# Fitting a minibinder to a Carboxylicivirga sigma-70 factor

The site on this Carboxylicivirga RNA polymerase sigma-70 factor poses a problem of mixed chemistry. Its helices expose leucines, isoleucines and valines beside lysines, glutamates and tyrosines, so a binder has to cover greasy surface without stranding polar groups. All structures and outcomes here are computed, and none is confirmed by experiment.

Target sequence, possibly a single domain: MKDNKEVLIVSQLIDGDEKAVAWIVSNYRLRLLNFIQQSLPKEEDVESLVQEVFLIIWNKRKTLKQDASLEAFIFTVARNLMIDHMRKLIRQRKYIEETIASSQDIDDSTVESIEYKEVEQQVFKCIDELPAKGREIFILNKIEGMSYRAIAQMLGISEHTVNAHMYNSTKFLKNNLKELICLLIVLLVAG

Starting 82-residue minibinder: NMRRLLEELYELVKASGSPRSVRIFRILQMIFLLLGGDDDDDDDDDDFEEEAERFIERYLRIFLKAMTGELSIEEVIERLLQ

In silico complex, binder last:
Amino acid sequence: MKDNKEVLIVSQLIDGDEKAVAWIVSNYRLRLLNFIQQSLPKEEDVESLVQEVFLIIWNKRKTLKQDASLEAFIFTVARNLMIDHMRKLIRQRKYIEETIASSQDIDDSTVESIEYKEVEQQVFKCIDELPAKGREIFILNKIEGMSYRAIAQMLGISEHTVNAHMYNSTKFLKNNLKELICLLIVLLVAG
Amino acid sequence: NMRRLLEELYELVKASGSPRSVRIFRILQMIFLLLGGDDDDDDDDDDFEEEAERFIERYLRIFLKAMTGELSIEEVIERLLQ
């Protein structure tokens, strides 16, 4: 059953009352920090992303229906922002790798960086080749650390469906990364 | 427990390896964490997670035997091709 306070907050948010956002910040900031902090690389500016979540909540307030779950709305915004941010990081790595490859007058540390980056690029390429739904679920579980049950609740699907997507995604990656794994082990043993 | 094992192996590689070896191991560690799971969620225990763990364990066992000198590089390559 939904909290009567949250029902009031949803009504206030739809009406454009900024006191609703203040309440949301007070009650959800720490939960959002923990959620985002566990889901992104350590070097990311988590506090700026949490601030962006609150701005998006305000900007999307008119899409919210009165009977909507406030908690589901907040974490759906946070989830979508994190997925978009992760996709941006993946694209940035590909761009950086292309830029470095075209700048071949760089010192020895750059040569070693190019070899390392080619290997990383193969991993990210395989993830990008996952079907969109399976890729979304895979990122939520492996990058964001969400349980299958939490993913199922968020996406409105069964845990069995989440499991099937994870199985197919992991199988695809295993088959497509096997040769890379073998190469890396040989390089470690030989080096 | 896979995560802990991989971190222990990382410390061994760091202690004995070049910067290149350390970086290569971090990529391998990332791949294994993506493929398998230090999944503490016992709600979803099923056969595919066990299969992924066996897959990863095979490669780690080969690597460990190579590091202890039990396998030569030729023996490592032969086992990887199986």

The binder meets the target mainly through its second helix (around positions 20 to 35) and third (around 46 to 66), with the fourth at one edge. Residues numbered above 82 are the target's, and lower numbers are the binder's unless marked otherwise. Each mutant is compared with the working design, the best one so far.

## 1. L35I and A52N

With L35I and A52N, the binder is predicted to grip the target far better. A52 has no stable contact, whereas N52 hydrogen-bonds to T170 and K174 and lies against the lysine. I35 keeps the leucine's contact with K174 but leaves L173. The amide's new bonds are the likelier source of the gain, though neither replacement is tested alone. Both enter the working design.

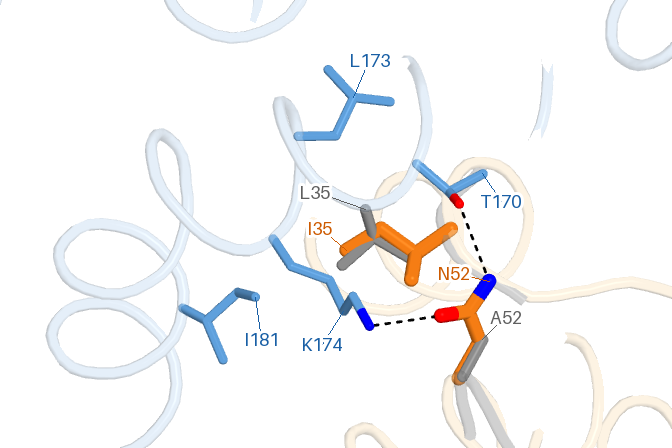
L35I and A52N near target T170, L173, K174 and I181, with old side chains gray, new ones orange and target residues blue. Here and below, any dashes link polar atoms that lie close in one sampled model; a bond that most other predictions lack is treated as absent in the text.

## 2. F48L and N52S

In the prediction, F48L with N52S appears neutral. L48 covers M166 and Y167 as the phenylalanine does and also reaches T170. The shorter S52 loses the bond to T170 but retains the one to K174. A leucine and a small hydroxyl thus seem adequate here, at least together. The working design is unchanged.

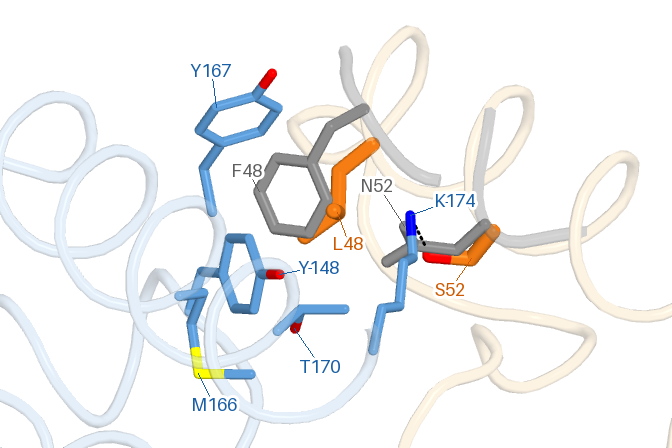
F48L and N52S with target Y148, M166, Y167, T170 and K174.

## 3. E51V and N52D

The E51V/N52D variant, modelled with the target, is a far weaker binder. Valine cannot replace the salt bridge from E51 to K174, and D52 holds neither T170 nor K174, although its charge might seem to suit a lysine. The binder shifts, and F48 slips off M166. Losing both polar partners of K174 at once is a plausible cause. Neither replacement is kept.

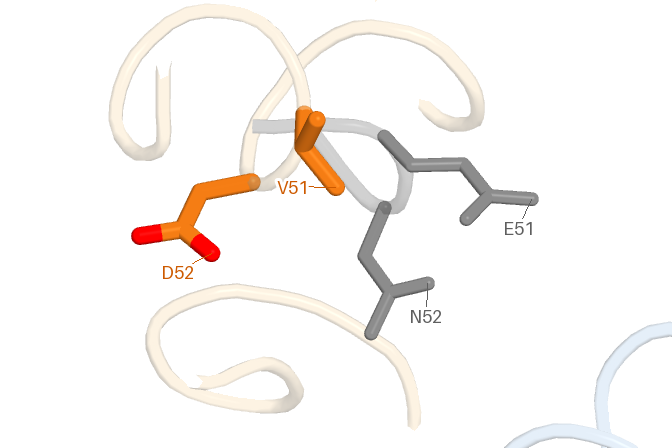
E51V and N52D, with no target residue close enough to be drawn.

## 4. F25M and F48R

Introducing F25M and F48R is expected to lower binding. M25 still rests on L188. R48 stays against Y167 and gains a hydrogen bond to N163, but gives up M166, while N52 no longer lies along K174. Since both phenylalanine and leucine cover M166, a charged group may suit this patch poorly, though M25 could share the cost. The mutant is set aside.

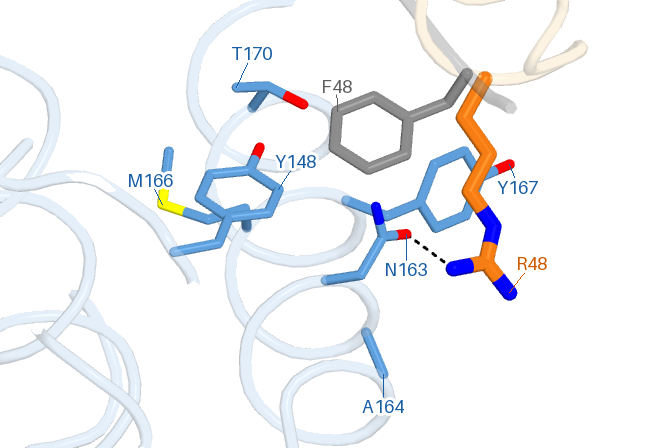
F48R among target Y148, N163, A164, M166, Y167 and T170.

## 5. R20M and D46F

R20M and D46F leave predicted binding about the same. The old residues only graze the target. M20 now settles against Y116 and the target's S48, and F46 against Y148 and N163. E49 gains a hydrogen bond to Y148 as D44 loses touch with that ring. Extra hydrophobic contact at these margins seems to add little, and the working design stands.

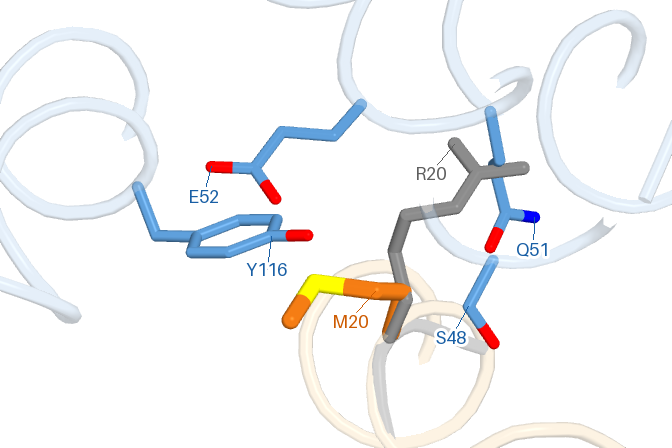
R20M near the target's S48, Q51, E52 and Y116.

## 6. L33R and F55Y

With L33R and F55Y, the modelled grip is about the same. Position 33 only brushes K142 as either leucine or arginine. Y55 keeps the ring against K174 but loses I181, while F63 picks up V189 and E49 bonds to Y148. These small changes may offset one another. Neither replacement is carried forward.

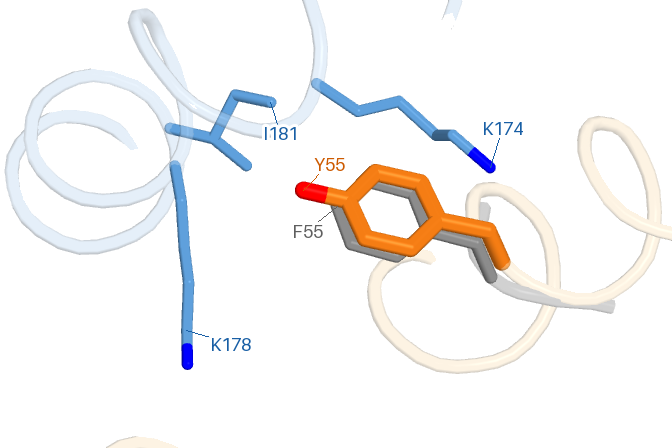
F55Y beside target K174, K178 and I181.

## 7. F55Q and V76Y

In the model, F55Q with V76Y appears to compromise binding severely. Q55 touches K174 but not I181, and the bulky Y76 lands on I185 where valine meets V189. The binder moves, breaking the N52 bond to T170 and the F48 contact with M166. Y55 also loses I181 without a net penalty, so the missing ring at 55 or the added bulk at 76 is a likelier explanation. The working design stays.

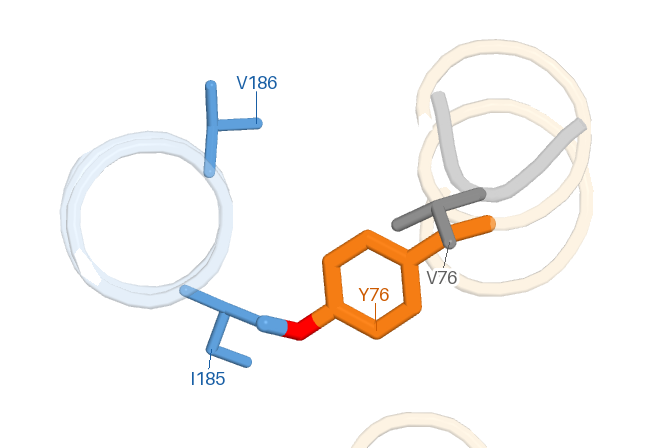
V76Y next to target I185 and V186.

## 8. S21K and F55W

The S21K/F55W variant is a stronger binder in the model. S21 scarcely reaches the target's C-terminal end, but the long K21 lies against L188 and G191 and hydrogen-bonds to the L188 backbone. W55 spans K174 and I181 with a broader ring than phenylalanine. L28 also gains I185, M30 gains F124 and E49 bonds to Y148, while V76 loosens from V189. Either replacement could drive the gain, and both join the working design.

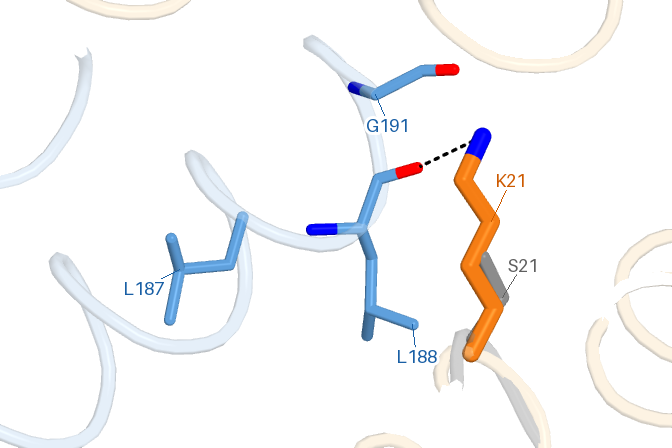
S21K at target L187, L188 and G191.

## 9. D45N and V76A

Introducing D45N and V76A is predicted to leave binding intact. Loop position 45 has no lasting contact with or without its charge. V76 by now only skims I185 and V189, so alanine gives up little, and V13, M67 and I77 find contacts nearby. Neither position looks essential, and the working design is retained.

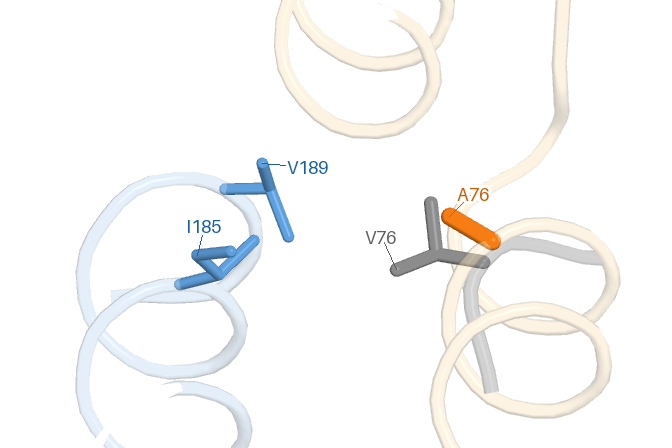
V76A near target I185 and V189.

## 10. R23E and L81Y

R23E and L81Y leave computed binding essentially unchanged. Position 23 leans on Y116 with either charge, which suggests that the contact depends on the side chain's carbon stem. Position 81 trades the target's E18 for C182. The pair is not adopted.

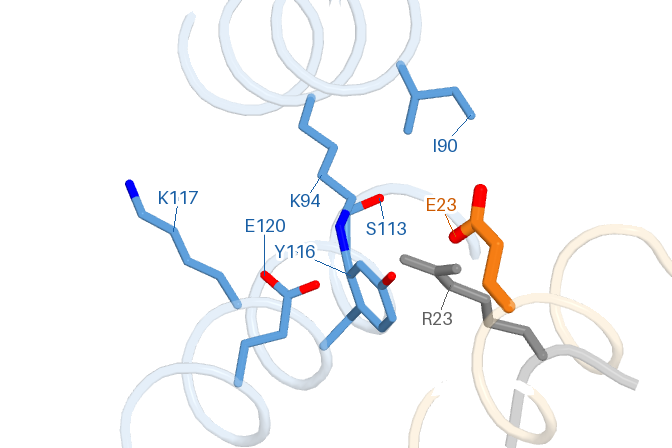
R23E with target I90, K94, S113, Y116, K117 and E120.

## 11. F25Y and L80K

With F25Y and L80K, the binder is expected to hold the target far less well. The more polar Y25 nearly loses L188. K80 keeps C182 but leaves I185, reaching E179 and bonding to the K178 backbone, and the binder shifts. The new hydrogen bond seems a poor exchange for nonpolar cover on this greasy helix. Both replacements are dropped.

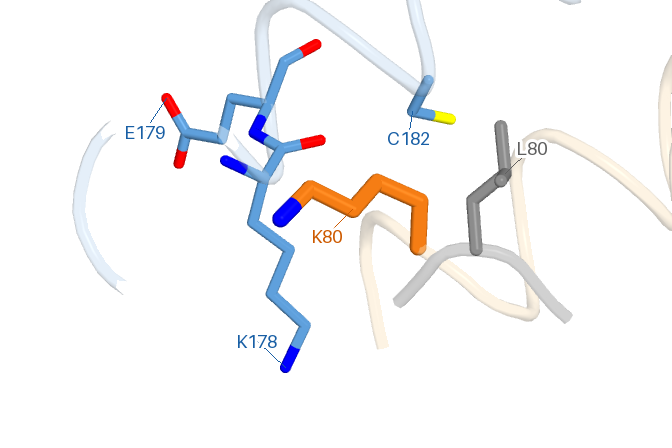
L80K beside target K178, E179 and C182.

## 12. L28M and I35E

In the prediction, L28M with I35E appears to undermine binding badly. No reliable bound arrangement emerges, so the new contacts cannot be read. In the working design, L28 sits among I181, L184 and I185, and I35 touches L173 and K174. A carboxylate in that hydrophobic row is the more drastic change, but flexible methionine may also fit poorly. Neither is kept.

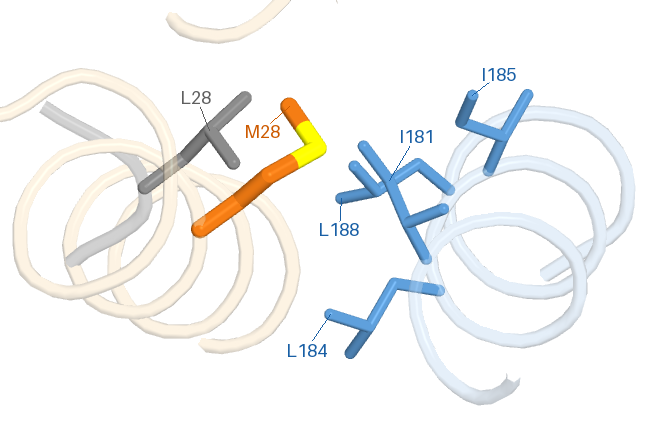
L28M with target I181, L184, I185 and L188.

## 13. F25K and M30R

Modelled in the complex, the F25K/M30R variant is a much weaker binder. K25 still touches L188, but R30 abandons V123 and F124 and ends up near the like-charged R93. The binder shifts, losing the bonds from K21 to L188 and from E49 to Y148. Charge at two hydrophobic contacts probably explains the loss. The working design is unchanged.

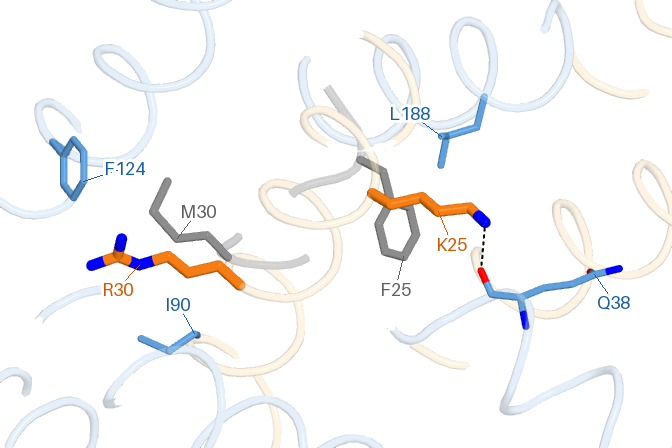
M30R and F25K with the target's Q38, I90, F124 and L188.

## 14. I27H and L34V

Introducing I27H and L34V is predicted to lower binding sharply. I27 bridges two target helices, touching Y116, V119 and E120 on one and L184 on the other. H27 keeps only Y116 and V119, and R20, R23 and I24 all lose Y116. V34 retains F138 and adds V123, so the polar histidine ring is the stronger suspect. The mutant is discarded.

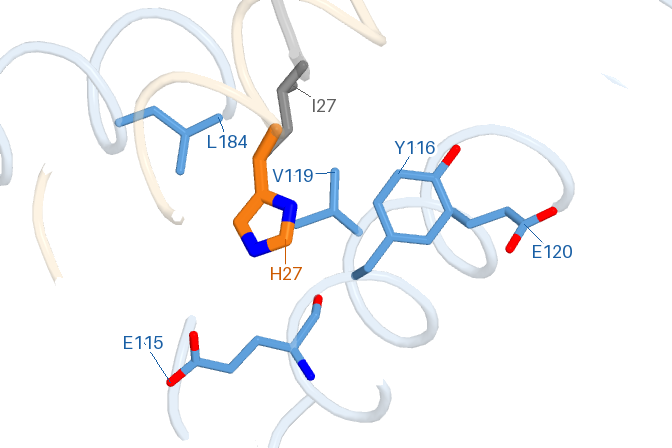
H27, from the I27H replacement, among target E115, Y116, V119, E120 and L184.

## 15. K21S and F32V

K21S and F32V greatly weaken predicted binding. Serine gives up the backbone bond to L188 and the contact with G191, and the small V32 falls short of I181, which F32 covers. The binder shifts, separating I27 from L184 and M30 from F124, and a new salt bridge from E53 to K174 does not make up the loss. Both shortened side chains may contribute, and neither is retained.

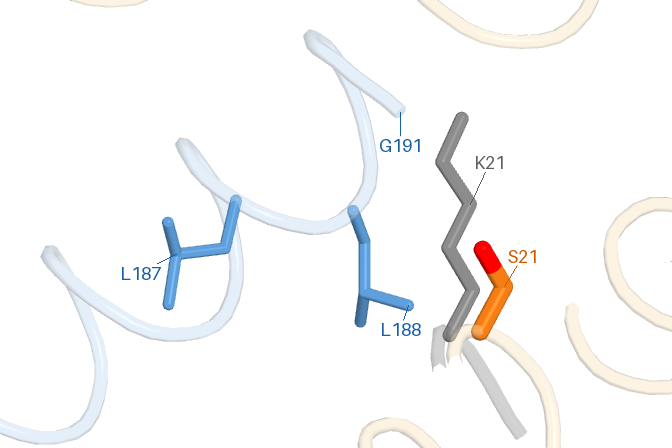
K21S near target L187, L188 and G191.

## What this target asks of a binder

The best design is mutant 8, carrying S21K, L35I, A52N and F55W. Its modelled interface is confident, and it is predicted to bind far better than the starting binder.

Final sequence: NMRRLLEELYELVKASGSPRKVRIFRILQMIFLLIGGDDDDDDDDDDFEEENERWIERYLRIFLKAMTGELSIEEVIERLLQ

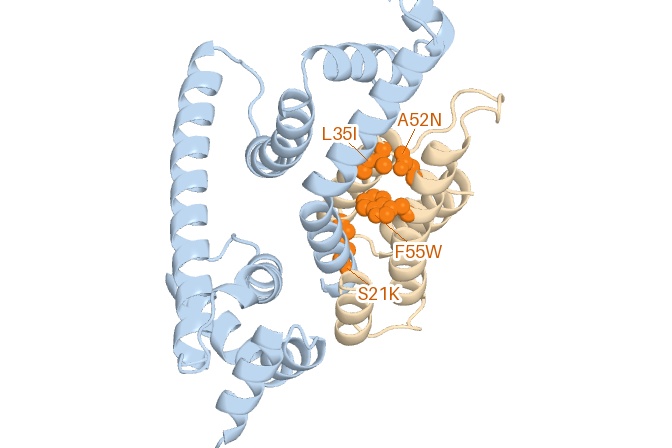
The whole final complex, with the target pale blue, the binder pale orange and side chains that differ from the start as orange spheres.

The predictions favor a continuous hydrophobic face on the binder's second helix. I24, F25, I27, L28, I31 and F32 cover the target's I181 to L188 stretch and the neighboring Y116 to V123, while M30, L34 and I35 extend the face to F124, F138 and L173. Y59, F63 and L80 close around I185. Position 48 appears to want a nonpolar side chain on M166 and Y167, and position 55 an aromatic ring against K174, with tryptophan in the best design.

The favored polar contacts are specific: asparagine or perhaps serine at 52 bonding to K174, and a long lysine at 21 reaching the L188 backbone. Positions 20, 23, 33, 45, 46 and 81 tolerate the changes tried. Because replacements come in pairs, individual blame is uncertain, but the predictions argue against charged or polar groups at 25, 27, 30, 35, 48 and 80, against shrinking 21 and 32 together, and against removing both polar partners of K174 at 51 and 52.